Nanobody design against Methylobacterium acyl carrier protein

The nanobody covered a mostly helical patch on the acyl carrier protein of Methylobacterium. Phenylalanine, valine and leucine side chains formed a hydrophobic strip there, with glutamates and serines alongside and an adjoining loop completing the surface. All structures and binding effects described here were predicted by computation, and none is an experimental result. Residues are numbered sequentially along each chain, not by an antibody scheme.

Target sequence: MTPPTSTSSRSDRGAVEAAARATFARLVETWGRPDLENPGPEDDVYERLDSFAVVELLLETESEIERTVGRYVPLANESILDSTKSPLRRFQGWIDYVAETVEHG

Starting nanobody: QVQLVESGGGLVQAGDSLRLSCAASGRTSSIFMWGWFRQAPGKERERVASIFTDFDYRDYADSVKGRFTISRDNAKRTLYLQMNTLKPEDTAVYYCAALVRPPNHYWGQGTQVTVSS

The two are predicted to dock like this:
């Protein structure tokens, strides 16, 4: 009995994570925020963005993910805007949230 | 493909109220987030208030909480900002902004609010 194939899931996940990271990097440049370049995995991005920027990141990431996986996956969730629960409180948390949402969506 | 036009700015005295309007036209059903920003001379543009079309959620800058109220009328395709107890530090050009799907952002031309002491 072979275990469930994780190859397709891991193949998509790698591409999804790369798309999310690239989207963030592009937005940092667009925003003129060099202080946000190359965030560490534990960096608190939420405290350094206003809600407009958070939503822009959300929508741009949705668009890039759609291009990457060929289907629309809504990332919008009220918790993203919640100051204590947002996955953006850790940059890796955001990357994981995006990848997991695509996996289960 | 969304156009935004602000109105309602003017010169008032400290303590007065003003109501700003932002009329939206075009593909307004694509708007996900709608909001107000302001920019005082020599300062960076700052968020004032936002409202989401999919959530019952409103967000305000700390400096305006309790004084300003954002609202919308979907039938009229209009966003409002009720500004009460105005202070000289509220003096700025106020801009309406929208984030849409697929991702893009649109800005109005701005409306000047001047609060004299």
């Amino acid at each position: 009995m072979t275990p469930p194939t994780s190859t397709s899931s891991r193949s998509d996940r790698g591409a999804v994570e790369a798309a999310a990271r690239a989207t963030f990097a592009r937005l940092v440049e667009t925003w003129g925020r060099p202080d946000l370049e190359n965030p560490g995995p534990e960096d608190d991005v939420y405290e350094r963005l206003d809600s407009f920027a958070v939503v822009e990141l959300l929508l741009e990431t949705e668009s890039e993910i759609e291009r990457t996986v060929g289907r629309y996956v809504p990332l919008a969730n009220e918790s993203i805007l919640d100051s204590t629960k947002s996955p953006l409180r850790r940059f890796q948390g955001w990357i994981d949230y995006v990848a997991e949402t695509v996996e289960h969506g | 493909q969304v156009q935004l036009v602000e109105s309602g700015g003017g010169l008032v005295q400290a303590g007065d109220s003003l109501r700003l309007s932002c009329a939206a036209s075009g593909r307004t059903s694509s708007i996900f987030m709608w909001g107000w920003f302001r920019q005082a001379p020599g300062k960076e543009r700052e968020r004032v208030a936002s409202i989401f079309t999919d959530f019952d959620y409103r967000d305000y800058a700390d400096s305006v909480k309790g004084r300003f109220t954002i609202s919308r009328d979907n039938a009229k395709r209009t966003l409002y900002l009720q500004m009460n107890t105005l202070k000289p530090e509220d003096t700025a050009v106020y801009y309406c902004a929208a984030l849409v799907r697929p991702p893009n952002h649109y800005w109005g031309q701005g409306t000047q609010v001047t609060v004299s002491s």

In the starting design, binder residues F37, A97, L99 and W107 gathered around the target's F52. CDR1 lay against target V55, L59 and A76, CDR2 reached target S51 and the loop, and CDR3 followed the helix as far as target S63. Every mutation below was made in the binder, and each design was compared with the current lead, initially this starting sequence.

The first design was M33N/R101I. In CDR1, M33 had rested on target V55. In CDR3, R101 had lain against target L59 while forming a salt bridge with E62 and a hydrogen bond with Y72. The pair was predicted to diminish binding greatly. No reliable bound arrangement emerged, and the cost of a polar residue at 33 could not be separated from that of losing the charge at 101.

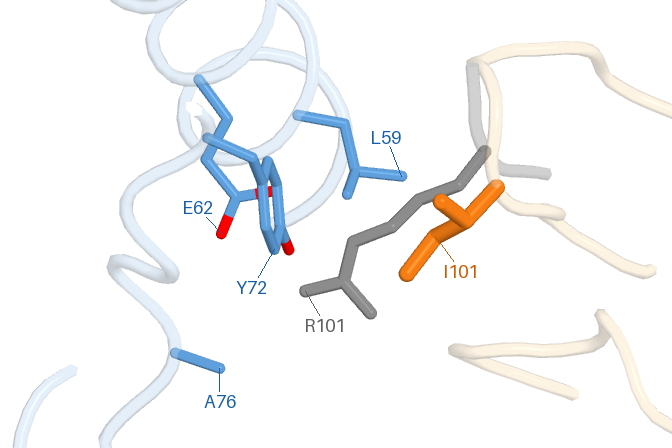
R101I is shown with the old side chain in gray, the new one in orange, and target L59, E62, Y72 and A76 in blue. Here and below, any dashes link polar atoms that lie close in one sampled model; the text follows the consensus of the predictions, so the two can differ.

R101F/P103V replaced the same arginine along with a CDR3 proline that had touched target L59, E60 and S63. The result was a large predicted loss, again without a dependable placement on the target. Both new side chains could offer hydrophobic contact, but neither could pair with a glutamate.

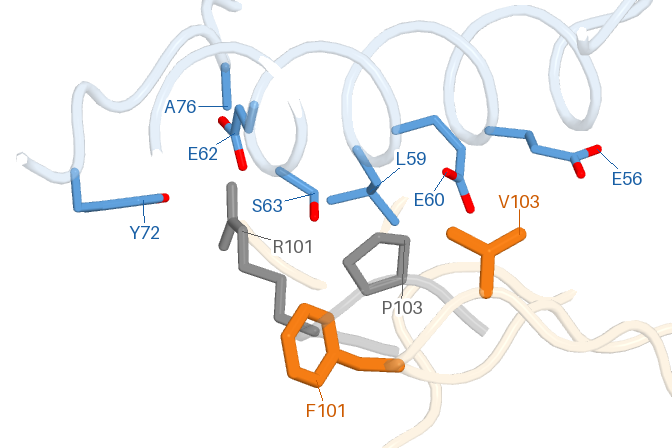
R101F and P103V are shown with target L59, E60, E62, S63 and Y72.

R101M changed only the arginine that had engaged target L59, E62 and Y72. It came out far behind in the prediction, and its position on the target was uncertain. Methionine preserves a long, flexible chain but lacks the charged, hydrogen-bonding tip, which suggested that the tip was what mattered.

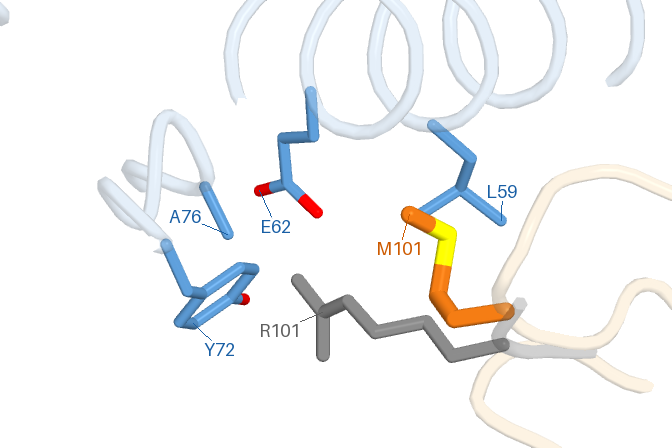
R101M is laid onto the earlier design's pose beside target L59, E62, Y72 and A76.

F32W/D59S altered a CDR1 ring that had contacted target V55, L59 and A76, and a CDR2 aspartate that had hydrogen-bonded to target S51. This design was predicted to diminish binding. Its complex was too uncertain to read contacts from, so crowding by tryptophan and a lost hydrogen bond both remained possible causes.

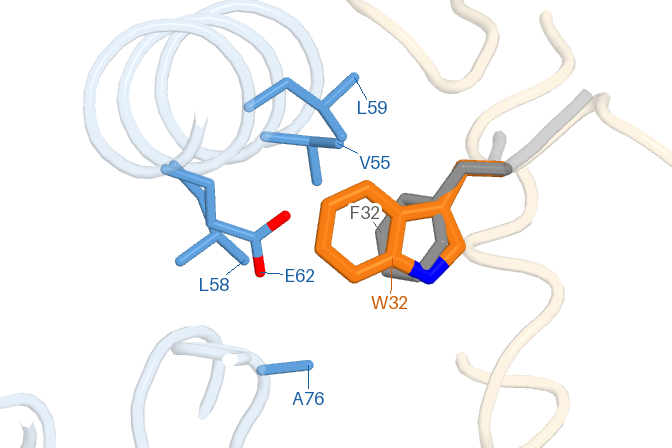
F32W is shown with target V55, L58, L59, E62 and A76.

F32L/R101M put a smaller hydrophobic residue in place of that ring and again removed the arginine paired with target E62. A large predicted loss followed, with no well-defined complex. R101M alone had done similar damage, so little could be learned about leucine at 32.

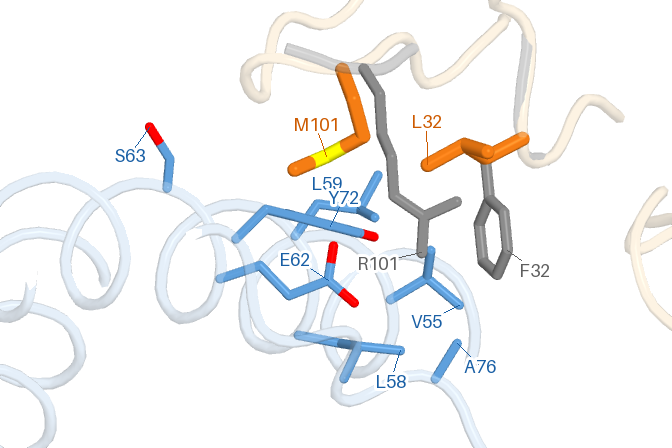
F32L and R101M are laid onto the earlier design's pose near target V55, L59, E62, Y72 and A76.

M33I exchanged the methionine on target V55 for a shorter, branched side chain. It was predicted to boost binding and became the current lead. I33 touched target S51 and F52 as well as V55. Elsewhere, binder R47 met target D50, binder S50 met target F52 and binder F55 met target L81, while binder W107 left target F52. The compact isoleucine probably let this part of the nanobody settle more closely around the start of the helix.

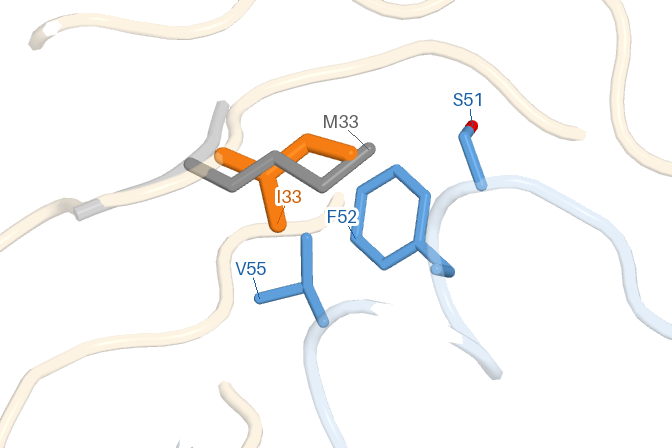
M33I is shown with target S51, F52 and V55.

F52I/P103E changed the binder's own F52, in CDR2, which had rested on target S51, V55 and L81, and the proline over target L59, E60 and S63. The design came out behind in the prediction. I52 kept target V55 and L81 but lost S51. E103 hydrogen-bonded to target S63, but left L59 and brought its negative charge close to E60. Repulsion, reduced packing or both may have been responsible.

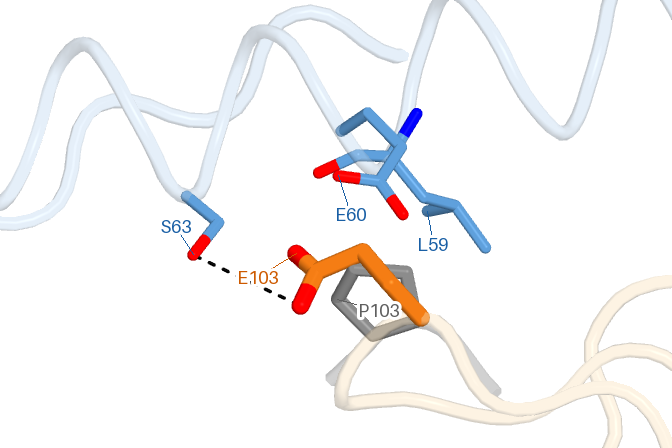
P103E is shown with target L59, E60 and S63.

F32A/H105Y removed the ring lying on target V55, L59 and A76 and replaced a CDR3 histidine that had touched and hydrogen-bonded to target E56. It gave a predicted gain, and both mutations joined M33I in the current lead. A32 touched only target L59, whereas Y105 kept the E56 interactions and also reached target F52. Binder R47 gained target F52 and binder F52 gained target L58, although binder F55 left target L81 and R101 lost its hydrogen bond to target Y72. Added aromatic packing at 105 and relief of crowding at 32 were both plausible, but neither mutation was tested alone.

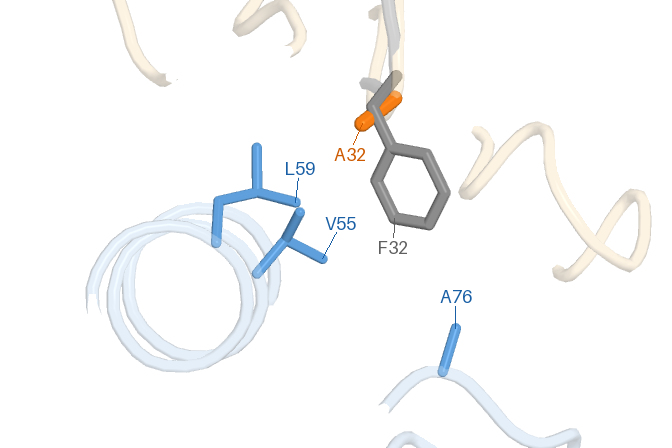
F32A is shown with target V55, L59 and A76.

V100T/P103I changed two CDR3 residues, a valine that had only grazed target L59 and the proline now resting on target L59 and E60. The predicted loss was large. T100 and I103 made much the same contacts as their predecessors, while Y105 lost touch with target F52. A change in loop shape could have been involved, though the contacts hardly explained so large an effect.

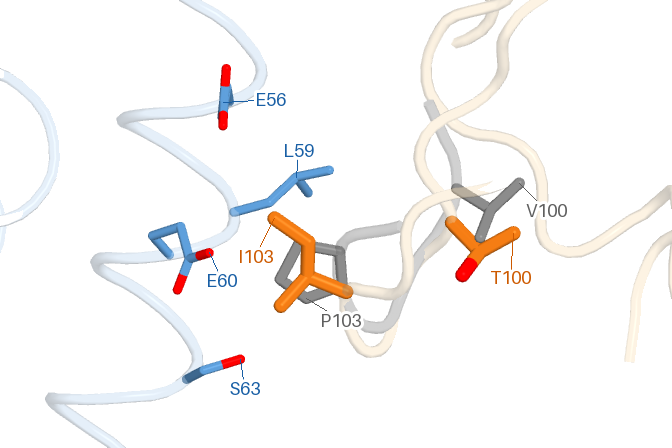
V100T and P103I are shown with target E56, L59, E60 and S63.

P103I alone replaced the proline on target L59 and E60. It was predicted to diminish binding, though less severely than the pair. I103 kept both contacts and added target E56, while binder R47 lost target F52. Since wider contact did not help, proline's compactness or its restraint of the backbone may have suited this spot better.

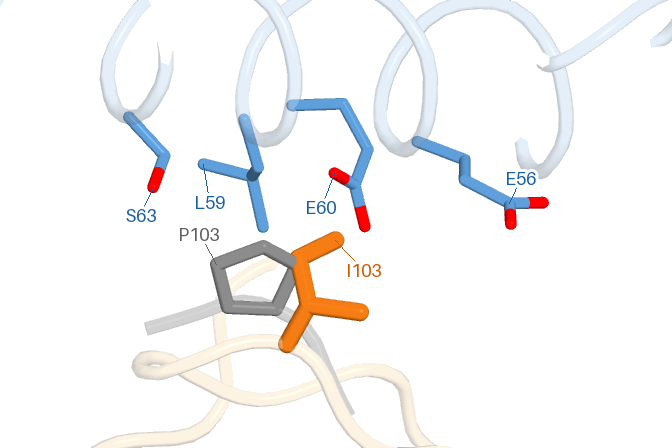
P103I is shown with target E56, L59, E60 and S63.

R101Y/P103I combined that mutation with replacement of the arginine on target L59 and E62. The combination came out behind in the prediction. Y101 retained target L59 without the salt bridge, and I103 touched target E56, L59 and E60. Binder A32 and L99 both lost target L59, and R47 lost target F52, suggesting a poorer fit along the helix.

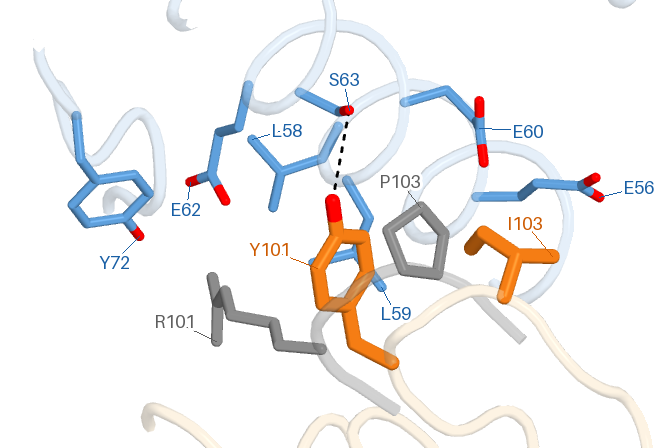
R101Y and P103I are shown with target E56, L59, E60, E62 and Y72.

W34I/R101Y changed the same salt-bridging arginine and a CDR1 tryptophan with only marginal contact to target F52. Binding was predicted to diminish sharply. I34 stayed at the margin, and Y101 lay against target L59 and Y72. The aromatic contact apparently could not make up for the missing charge pair.

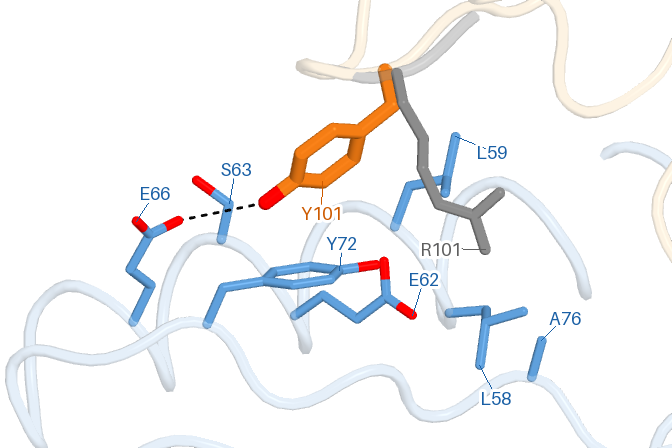
R101Y is shown with target L58, L59, E62 and Y72.

R101Y by itself removed the arginine's link to target E62 while leaving W34 in place. It also produced a large predicted loss. Y101 touched target L59, and binder F52 lost target L58. Together with R101M, this pointed to a need for positive charge at 101. The contacts did not explain why the loss had been milder with P103I present.

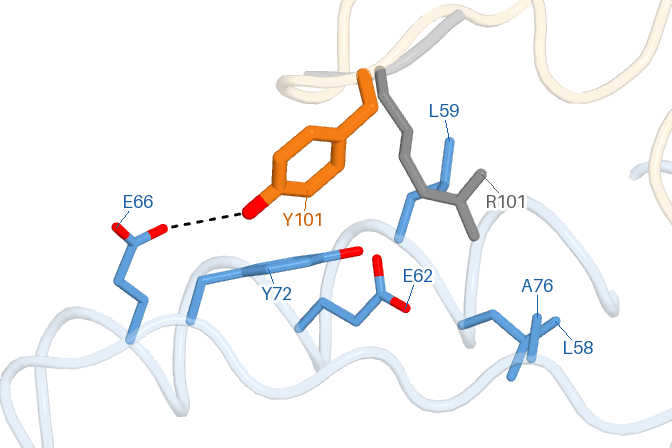
R101Y is shown with target L59, E62, E66 and Y72.

W34I/V100T changed two residues that had merely brushed target F52 and L59, respectively. It came out about level in the prediction, and the current lead stood. Both replacements remained peripheral, which probably accounted for the tolerance, although binder R47 lost target F52.

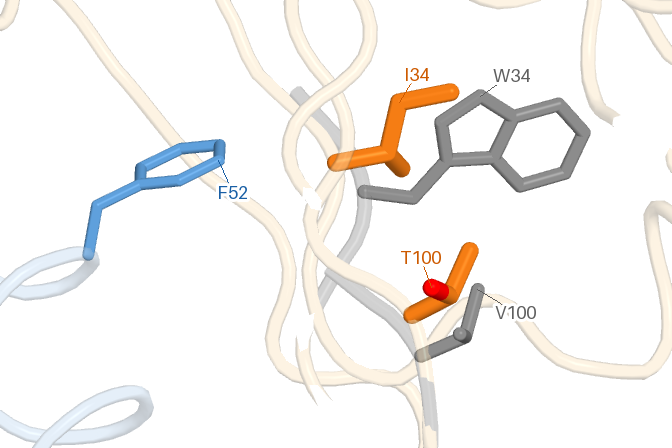
W34I and V100T are shown with target F52.

I33F/A98W enlarged the isoleucine nestled against target S51, F52 and V55, and a CDR3 alanine that had scarcely reached target F52. The outcome was a predicted loss. F33 kept target F52 and V55 but lost S51, and W98 found no consistent contact. Binder R47 lost target D50 and F52, binder S50 also lost target F52, and binder D54 came near the like-charged target E62. New contacts from binder F52 to target A76 and from Y105 to target E60 did not compensate. The bulk of either mutation may have shifted the nanobody.

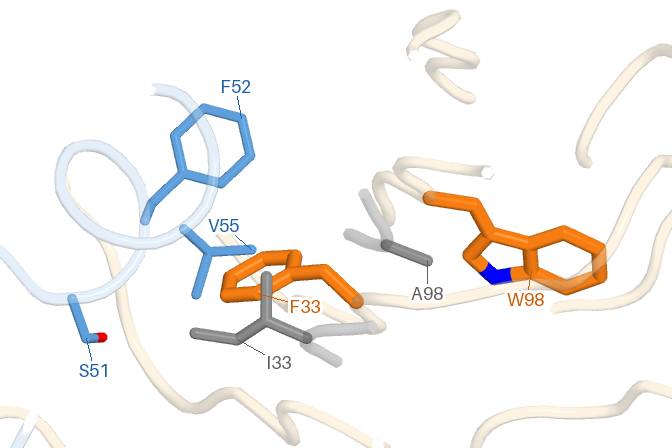
I33F and A98W are shown with target S51, F52 and V55.

V100T alone placed a hydroxyl on the side chain that had skimmed target L59. Predicted binding was essentially unchanged, and the mutation was not kept. T100 remained at the edge of the interface. Binder R47 again lost target F52, so that contact seemed to count for little by itself.

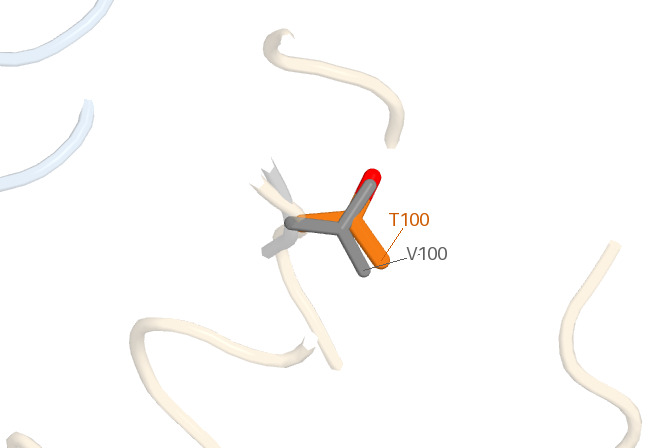
V100T is shown with no target residue close enough to be drawn.

W34I/D54E altered the tryptophan at the fringe of target F52 and a CDR2 aspartate that had hardly touched target A76. The design came out ahead in the prediction and became the current lead. Both new residues made only glancing contact, leaving no clear structural explanation. W34I had been neutral alongside V100T, which hinted at a role for D54E, but that mutation was never isolated.

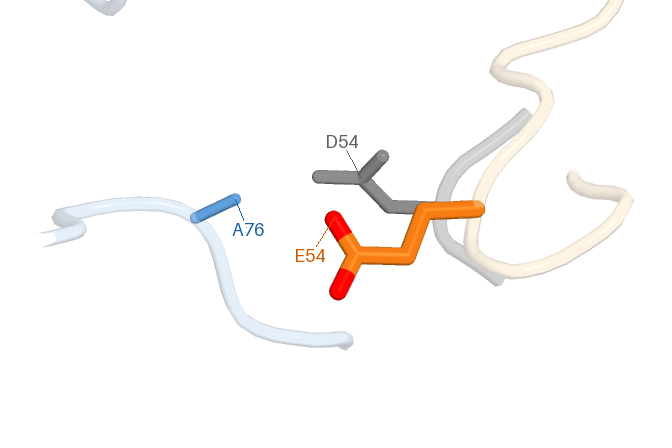
D54E is shown with target A76.

F55Y/P103A changed a CDR2 ring lying across target A76, N77 and E78, and the proline on target L59 and E60. The prediction showed no appreciable change, so neither mutation was carried forward. Y55 and A103 preserved those contacts, and binder Y57 added target D82. Alanine's tolerance in this pair suggested that small size at 103 mattered more than the proline ring itself.

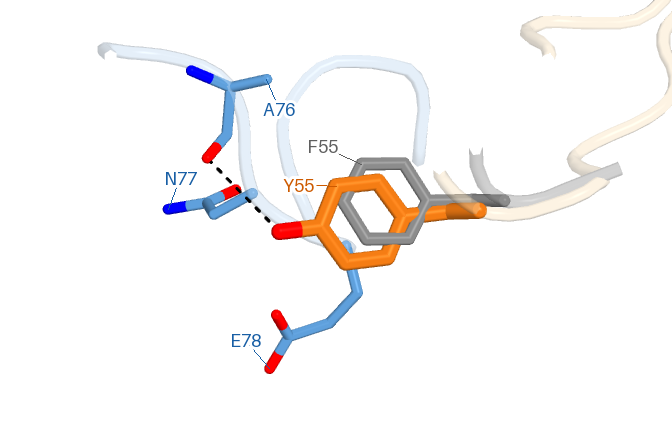
F55Y is shown with target A76, N77 and E78.

V100T/Y105T replaced the peripheral valine near target L59 and the tyrosine that had lain against target F52 and E56, hydrogen-bonding to the latter. It was predicted to diminish binding. T100 stayed marginal, T105 made no lasting contact, and binder R47 lost target F52. Because V100T had been neutral in the previous lead, the likelier cause was that threonine at 105 was too short to reach the helix.

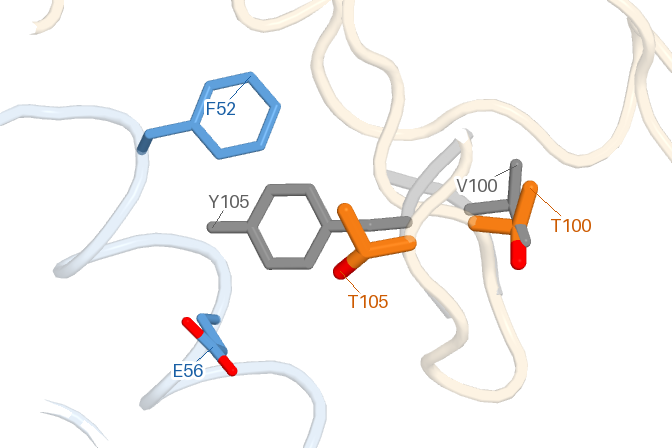
V100T and Y105T are shown with target F52 and E56.

The best design overall was F32A/M33I/W34I/D54E/H105Y. It came out far ahead of the starting nanobody in the prediction, with a confidently modelled interface.

Final nanobody: QVQLVESGGGLVQAGDSLRLSCAASGRTSSIAIIGWFRQAPGKERERVASIFTEFDYRDYADSVKGRFTISRDNAKRTLYLQMNTLKPEDTAVYYCAALVRPPNYYWGQGTQVTVSS

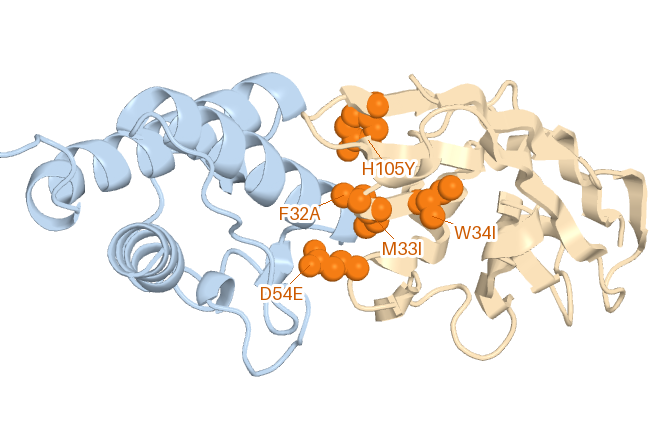
The final complex is shown with the target in pale blue, the binder in pale orange, and side chains that differ from the start as orange spheres.

The predictions favored a binder that covered the target's hydrophobic F52, V55 and L59 while meeting the neighboring glutamates with polar partners. The clearest preference was for arginine at 101, which in the final design lay on target L59, paired with E62 and hydrogen-bonded to Y72. Isoleucine at 33 suited the space beside target S51, F52 and V55, and tyrosine at 105 could both touch target F52 and hydrogen-bond to E56. Binder F37, R47, S50 and A97 completed the surround of target F52, L99 lay along the helix, and the binder's aromatic F52, F55 and Y57 covered the target loop, though most of these were never varied.

Small side chains fitted near target L59, with alanine at binder position 32 and proline or alanine at 103, although each alanine was seen only alongside another mutation. I34 and E54 were favored as a pair. The predictions argued against an uncharged residue at 101 and a branched one at 103. On the weaker evidence of paired mutations, they also argued against an acid facing target E60, extra bulk at binder positions 33 and 98, and a short side chain at 105.